A lone tryptophan lies in a loop of the site considered here on the bacterial GTPase Era. Around it, the site combines a leucine- and lysine-rich N-terminal helix, part of a strand and several acidic loop residues.

The target sequence is: MPLKNLLMSLKLDKISKSNIVVSIIGPSNSGKSTLLNKILGEKVSIVSRKVQTTRMGLRGILNNNKTQIIFIDTPGLFEAKTIFEKAMVENAFANLNDADLIYFLIDGSRKLSDFDKKVLKYFKNFKKEAFLIINKIDLIEKKQLLEITNIINSYFSFKKTFYISAKNKEGIDDLLLETNHEADCEGWLYPEDQYTNLQSAILCEEITREKIFNHVHEEVPYGSIVKTDSWSDKKKVLKIGQTIYVKKNNHKGIILGKEGSKIKEIGTASRIDLEKIFNKKIFLSLDVKVDKNWDKDPKYFNRLGLEVKKR

The starting design is a 67-residue minibinder with two helices: SVEYYKRQLAEADEAYDREFDRLEAEFDAAGEGNPVKQFEILQQARMLNFGTAQKKKAIRRKLKAAQ

The two are predicted to dock like this:
Amino acid sequence: MPLKNLLMSLKLDKISKSNIVVSIIGPSNSGKSTLLNKILGEKVSIVSRKVQTTRMGLRGILNNNKTQIIFIDTPGLFEAKTIFEKAMVENAFANLNDADLIYFLIDGSRKLSDFDKKVLKYFKNFKKEAFLIINKIDLIEKKQLLEITNIINSYFSFKKTFYISAKNKEGIDDLLLETNHEADCEGWLYPEDQYTNLQSAILCEEITREKIFNHVHEEVPYGSIVKTDSWSDKKKVLKIGQTIYVKKNNHKGIILGKEGSKIKEIGTASRIDLEKIFNKKIFLSLDVKVDKNWDKDPKYFNRLGLEVKKR
Amino acid sequence: SVEYYKRQLAEADEAYDREFDRLEAEFDAAGEGNPVKQFEILQQARMLNFGTAQKKKAIRRKLKAAQ
């Protein structure tokens, strides 16, 4: 029943948990990547995968107490170097509709370009909440900060203005606190990293157990359990280590087969299915061990402590 | 109107609960003998969560504008 418990944990907790989807936009030299890396390096519980329901890529997830902040890319808006056609600008802003809140990030040490001013003017028609974030305050005087703030606010009325140094990690905690206040109580959309890895590990165990049933007969499959011992997810290859526990030495021999022939068949069949499911190359390592009492030991049924990367 | 959007939020919650119950029933029907199906249902539950949250956020923005 471990997958049933995981299903029930996915049910939205719309009473006590909140989420907010954030897009960070700004000129290429504004420090977007530096800011995101500082945010995610401080309080990251999950850094994963493309968001399956949006046109924009997932950049990272920060779980902070009751609030899940989901950072996404918004390609196209600052990528062009030419004057926007009306239709191109409308399409770029349509891509921002997936975000609940915009971080508009500006390098405070530099003057606004004519292109930046045009983007700000088009922002007037945008219906999303936006924070103005003036970065690199460590390089500039307070008078200069006020001047650029006044200029920027003459183009668009931001909900709040923040002065930060992403490099020195100044002002980020206040930014995140105010971001949490903007979140809706609609639950967490992404599970914690531990639960995501547990879900994948459980699936892999059940796939291998199915292949044991298909390749080994009689009572031997019923006297066995599969445990995932290691998990290493790389861009093009997923490396998985598993141990098959059996109750008796003769069952171990049956699962191994002559010169390891049976366990090789089981491993190949399991790897093929896993490659379809994960759509990537799988390196699967199987071992067999005897434990007479595995079915009476809670450690084989407690999956909350599964470590990602354990060999 | 305000009452219209409040009703739409309640309907979205009711639709979510019905769809989640349907997924749970499908999960139970698949049983432990079909872990690939059970995993697919977990992914459908994640998609349901995201879609419901996005729908309700859009309604909340309209509700806020009506106030």

All structures and binding outcomes here are predictions from modelled interfaces, with nothing measured.

At the start, binder helix 1 lays Phe20 and Phe27 against the target's N-terminal helix, pairs Glu24 and Asp28 with target Lys4, and pairs Asp13 with target Lys14. Binder helix 2 meets the target's leucines through Leu42, and its basic end faces target Asp100 and Glu186.

Trial 1 introduces Y16W and E40D into the binder, and the modelled interface improves. In helix 1, the tryptophan gives up the tyrosine's hydrogen bond to the backbone of target Leu12, but its broader ring covers both Leu12 and Lys11. Binder position 40, in helix 2, has no lasting contact either way. The added packing may explain the gain, although the pose also shifts and neither edit is isolated. Both are carried forward.

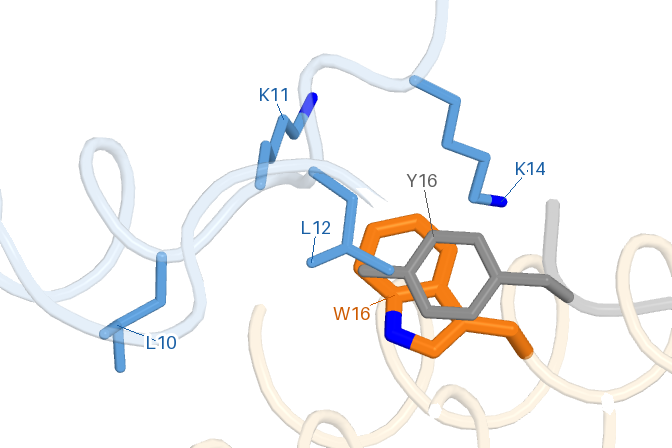
Y16W, with the old side chain in gray, the new in orange, and target Leu10, Lys11, Leu12 and Lys14 in blue. Throughout, dashed lines are the polar contacts of just the one model drawn; a bond that most other predictions lack is treated as absent in the text.

In trial 2, Q8R and Q38K are together predicted to be neutral. Binder position 8, in helix 1, stays out of the interface, while the lysine in helix 2 rests on target Leu3 as the glutamine does. The running best is unchanged.

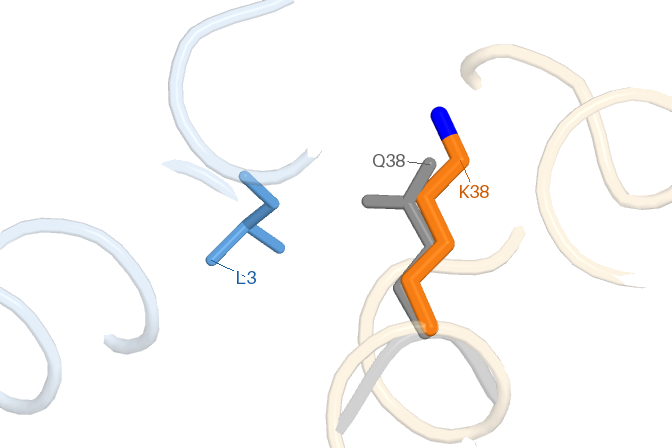
Q38K beside target Leu3, with the old binder overlaid on the new pose.

Trial 3 combines F20G with Q43R and is predicted to weaken binding greatly. Glycine removes the helix 1 ring that lies against target Leu7 and Lys11, and may also destabilize that helix. The arginine in helix 2 loses only glancing contacts near the target's C-terminus. The pose shifts, and the missing ring seems the likelier cause. Neither edit is kept.

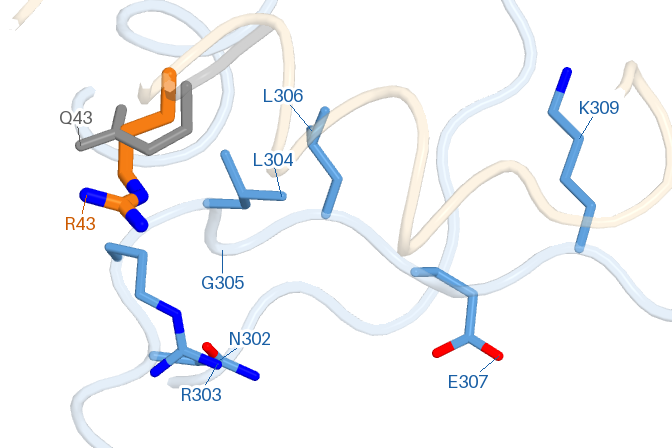
Q43R with target residues Asn302 to Glu307 and Lys309.

With D13Y and F39V in trial 4, the modelled interaction gets weaker. The tyrosine only grazes target Lys14, where the aspartate makes a salt bridge, and the smaller valine in helix 2 keeps target Leu198 but loses Leu3. The pose moves too, so the cost cannot be assigned to either edit, and both are dropped.

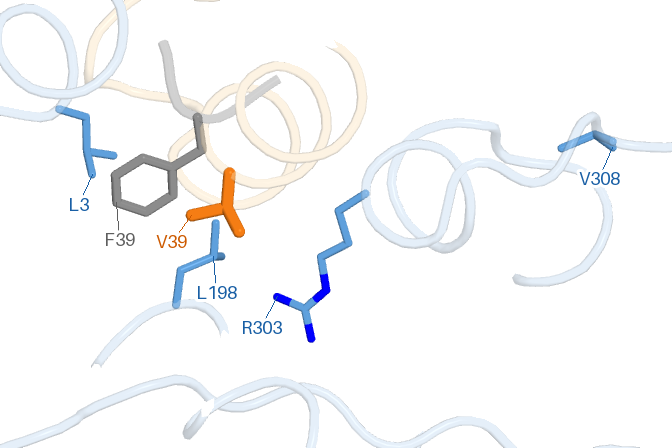
F39V among target Leu3, Leu198, Arg303 and Val308.

Trial 5 makes R46E, F50Y and R61Q, all in helix 2, and is predicted to strengthen binding. Binder Glu46 retains the contact with target Leu10, adds Tyr190 and Pro191, and hydrogen-bonds to Gln194. The ring at binder position 50 moves from target Val21 to Arg59 and Leu189, while binder position 61 gives up a faint contact with target Asp100. Closer engagement of the tryptophan-bearing loop plausibly helps, though credit belongs to the set. All three edits enter the running best.

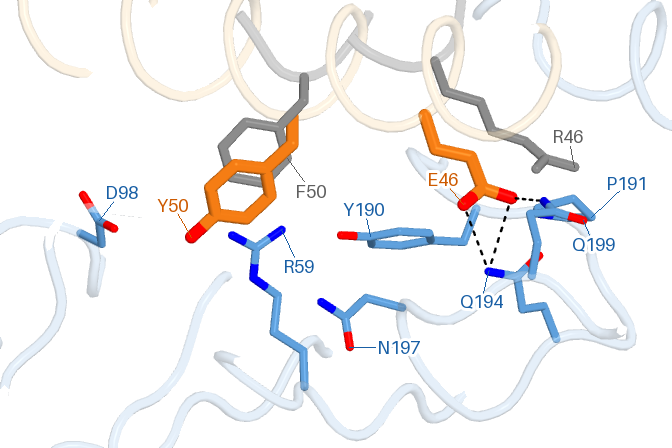
R46E and F50Y with target residues including Arg59, Tyr190, Pro191 and Gln194.

F27V is the only edit in trial 6, and the modelled interface deteriorates sharply. Binder Phe27 spans target Leu3, Lys4 and Leu7, whereas valine fails to reach Leu3, and binder Glu24 also loses its packing against target Leu7. A short, β-branched side chain apparently cannot cover this hydrophobic patch, and it is less suited to a helix. The phenylalanine stays.

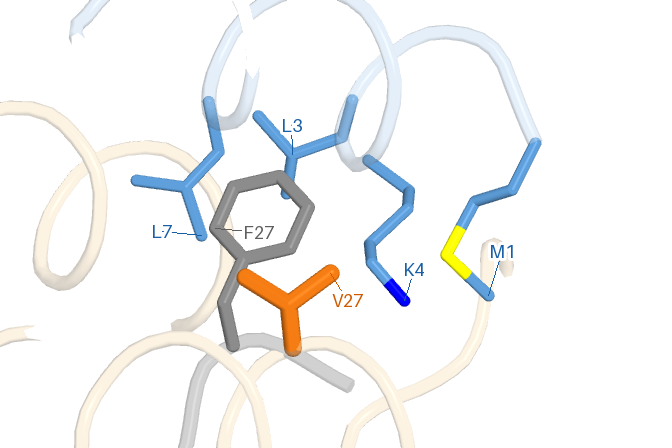
F27V facing target Met1, Leu3, Lys4 and Leu7.

The design in trial 7, carrying F39I and K56Y, is expected to be a much weaker binder. Binder position 39 exchanges target Leu3, Ala201 and Trp231 for Ile202. Further along helix 2, the tyrosine hydrogen-bonds to target Lys14 and relieves a close approach of positive charges, but forfeits the salt bridge to target Glu186. That ion pair may outweigh the new contacts, or the lost aromatic packing may be responsible. Both edits are discarded.

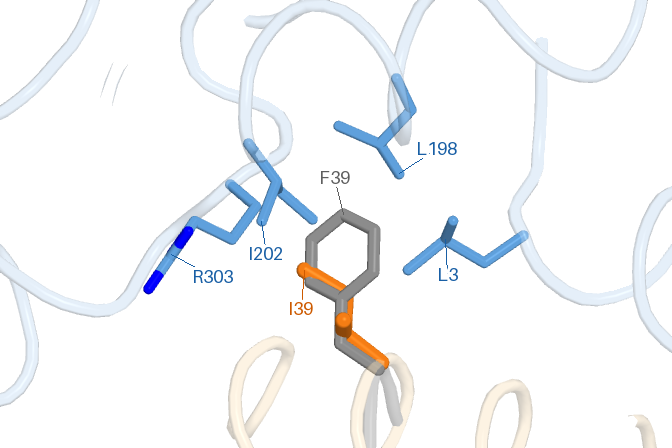
F39I with target Leu3, Leu198, Ile202 and Arg303, the old binder superimposed on the new pose.

Trial 8 places D13F, E24M and F27I in helix 1 and is predicted to be strongly deleterious. No reliable pose emerges, so the new contacts are unknown. The edits remove the acids paired with target Lys14 and Lys4 along with the ring over target Leu3 and Leu7, probably stripping the helix of too much support. None is retained.

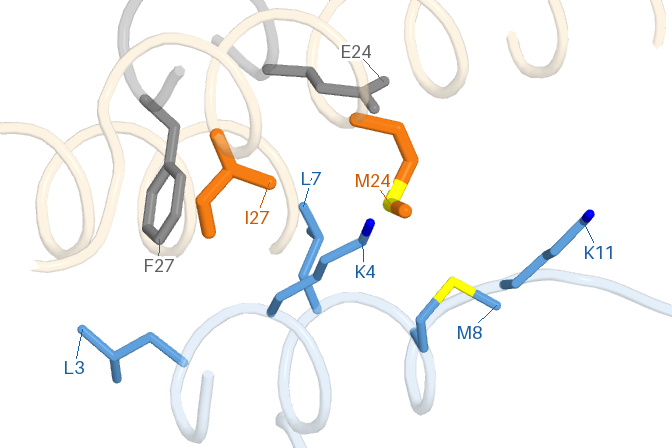
E24M and F27I with target Leu3, Lys4, Leu7, Met8 and Lys11.

Under D13S and N34D in trial 9, the modelled interface deteriorates. Binder position 34, in the connecting loop, makes no persistent contact before or after, while the serine merely brushes target Lys14. The lost salt bridge is the simplest explanation, in keeping with trial 4, and the running best stands.

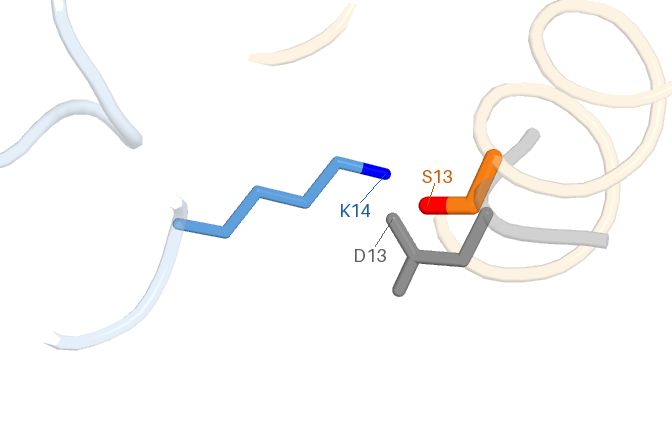
D13S beside target Lys14.

Trial 10 brings together F20E, Q38E and L42F, and the modelled interaction gets far weaker. Binder Glu20 scarcely reaches target Leu7 and Lys11 and loses Leu10, and binder Glu38 loses a marginal contact with target Leu3. Binder Phe42 keeps only target Leu6, where the leucine also meets Leu3, Leu7 and Gln199. A charge in place of the ring at position 20 probably suits these leucines poorly, though its effect is not isolated. The edits are set aside.

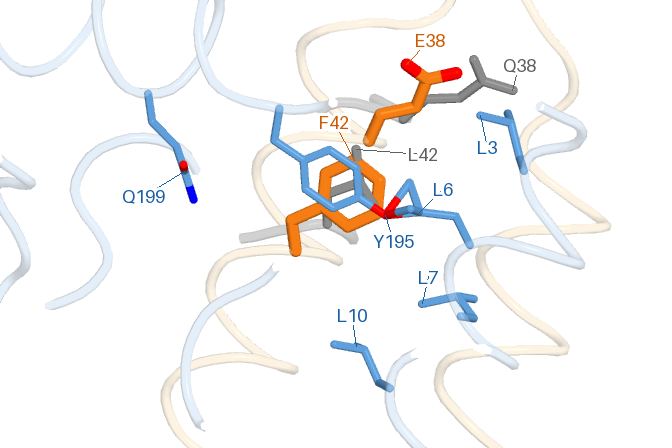
L42F and Q38E with target Leu3, Leu6, Leu7, Leu10, Tyr195 and Gln199.

In trial 11, W16Q and L42I probably weaken the modelled interaction. The glutamine trades packing on target Lys11 and Leu12 for a hydrogen bond to Lys14, while the isoleucine holds target Leu3, Leu6 and Leu7 but loses Gln199. If the decline is real, reduced nonpolar coverage could account for it. Neither edit is adopted.

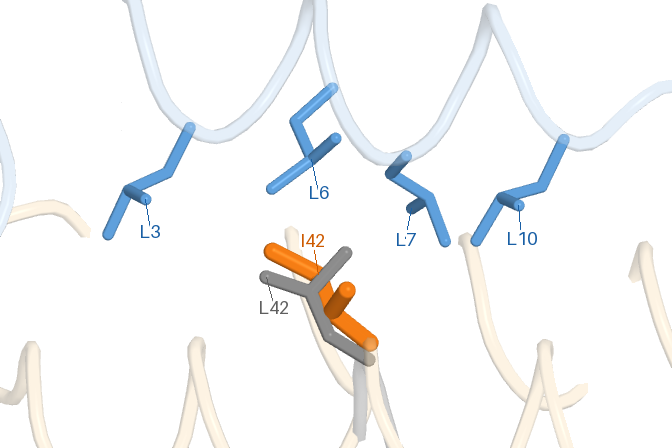
L42I with target Leu3, Leu6, Leu7 and Leu10, the old binder overlaid on the new pose.

Trial 12 makes the single edit K57H, which is predicted to be beneficial. The helix 2 lysine forms a salt bridge with target Asp100 and a hydrogen bond to Asn19. Histidine instead hydrogen-bonds to Asp100, still lies against it, and adds target Val21. The pose shifts, bringing binder Tyr50 onto target Trp188 and Pro191 and moving binder Trp16 from target Leu12 to Lys14. A compact polar ring appears to suit this partly hydrophobic spot, and the edit joins the running best.

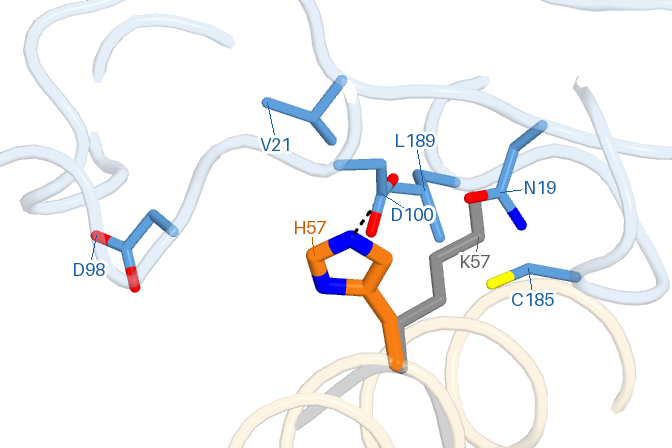
K57H with target residues including Asn19, Val21 and Asp100, the old binder superimposed on the new pose.

W16E, in trial 13, is predicted to weaken binding substantially. The glutamate gains a salt bridge to target Lys14, but binder Asp13 loses its own, and the tryptophan's packing on target Lys11 and Lys14 disappears. One ion pair seems simply to replace another at the price of a large ring. The tryptophan is kept.

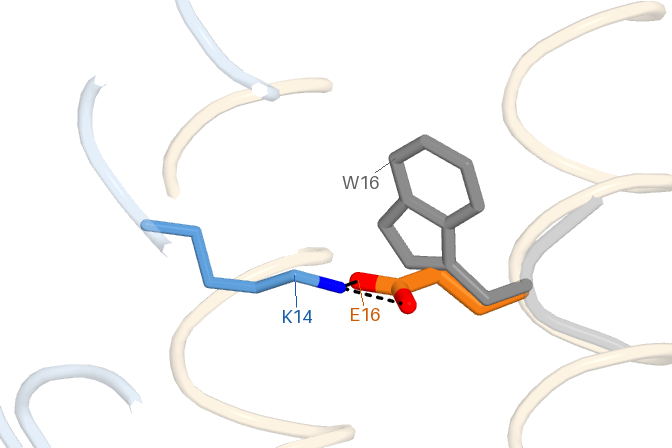
W16E beside target Lys14, with the old binder overlaid on the new pose.

Trial 14 introduces E32F and leaves the modelled interface about as favorable as before. The glutamate in the binder's loop touches target Met1, whereas the phenylalanine finds no stable partner. This peripheral contact appears to matter little, and the edit is not carried forward.

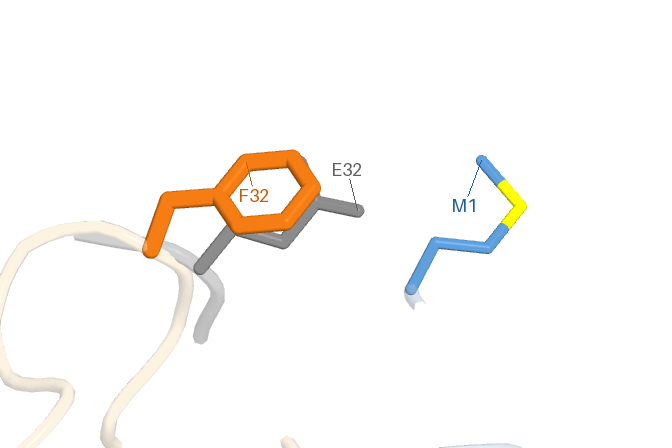
E32F with target Met1.

With A45K, H57R and Q67N, the design in trial 15 is expected to be a far weaker binder. It cannot be placed reliably on the target, so its contacts offer no explanation. In the running best, Ala45 of helix 2 lies just within reach of target Leu7 and Leu10, where a long, charged lysine might fit badly. Arginine could also disturb the histidine's fit against target Val21 and Asp100, while the binder's terminal Gln67 only skims target Lys127. All three edits are dropped.

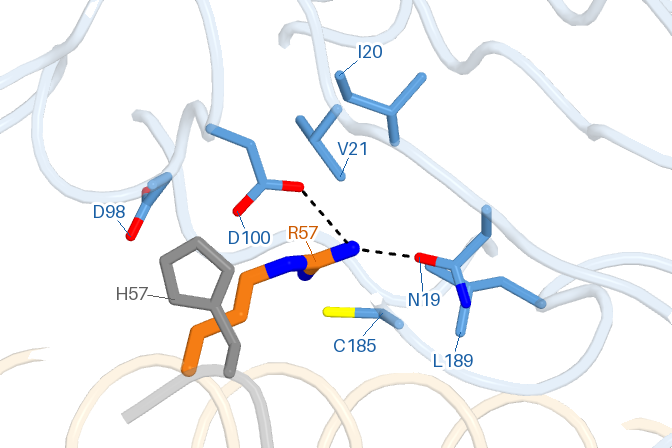
H57R with target residues including Asn19, Val21, Asp98 and Asp100.

Trial 16 applies L42F alone, and the edit is predicted to be neutral. The ring keeps target Leu6 and Leu7 and exchanges Leu3 for Leu10 and Gln199. This tolerance suggests that the glutamates cause the decline in trial 10, although the background now differs by K57H. Leucine remains in the running best.

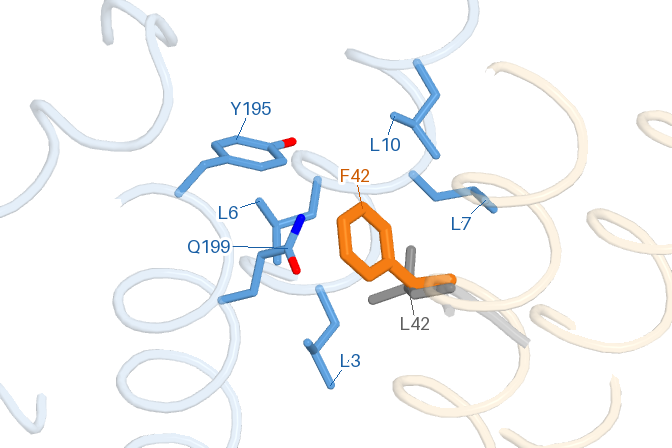
L42F among target Leu3, Leu6, Leu7, Leu10, Tyr195 and Gln199.

In trial 17, E24D, P35R and F39M leave predicted binding essentially unchanged. The shorter aspartate preserves the salt bridge to target Lys4 but no longer rests on Leu7 and Met8. Early in helix 2, the arginine loses the proline's slight contact with target Leu3, while the methionine reaches that leucine from a position where phenylalanine by now has no steady partner. These changes may be minor or may offset each other, and none is kept.

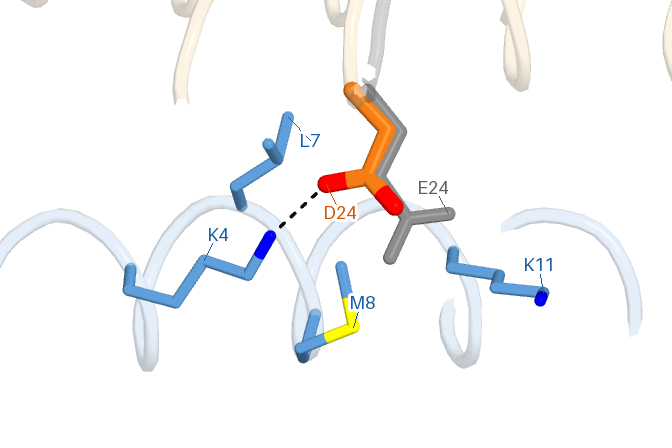
E24D with target Lys4, Leu7, Met8 and Lys11.

The overall best is the design from trial 12, which carries Y16W, E40D, R46E, F50Y, K57H and R61Q and is expected to be a much stronger binder than the start.

Its sequence is: SVEYYKRQLAEADEAWDREFDRLEAEFDAAGEGNPVKQFDILQQAEMLNYGTAQKKHAIRQKLKAAQ

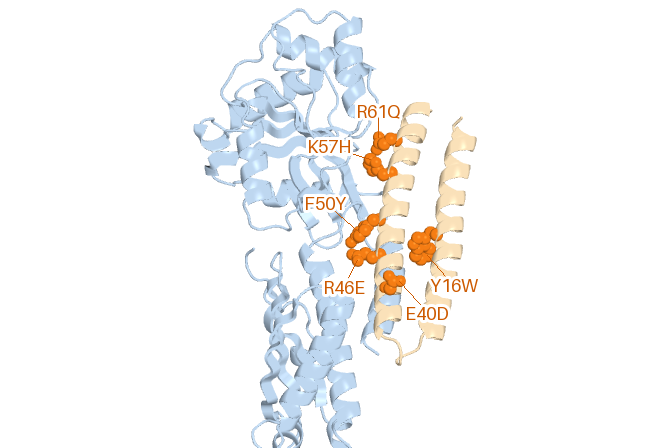
The final complex, with the target in pale blue, the binder in pale orange, and side chains that differ from the start as orange spheres.

The predictions favor a binder that covers Era's N-terminal helix with large aromatic side chains at positions 16, 20 and 27, resting on target Leu3 and Leu7 and on the neighboring lysines. Acids accompany these rings, with binder Asp13 opposite target Lys14 and binder positions 24 and 28 opposite target Lys4. Binder position 42 takes a hydrophobic residue, leucine and phenylalanine serving about equally. Further along helix 2, the models favor histidine at 57 against target Val21 and Asp100. They also favor Glu46, Tyr50 and Gln61 as a set, with the tyrosine lying on the loop around target Trp188, and binder Lys56 may be worth keeping for its salt bridge to target Glu186. Binder positions 8 and 32 appear to contribute little. The changes the predictions most disfavor are shrinking the helix 1 rings or replacing them with acids, even where a new salt bridge results, and removing the acid at position 13 also appears costly.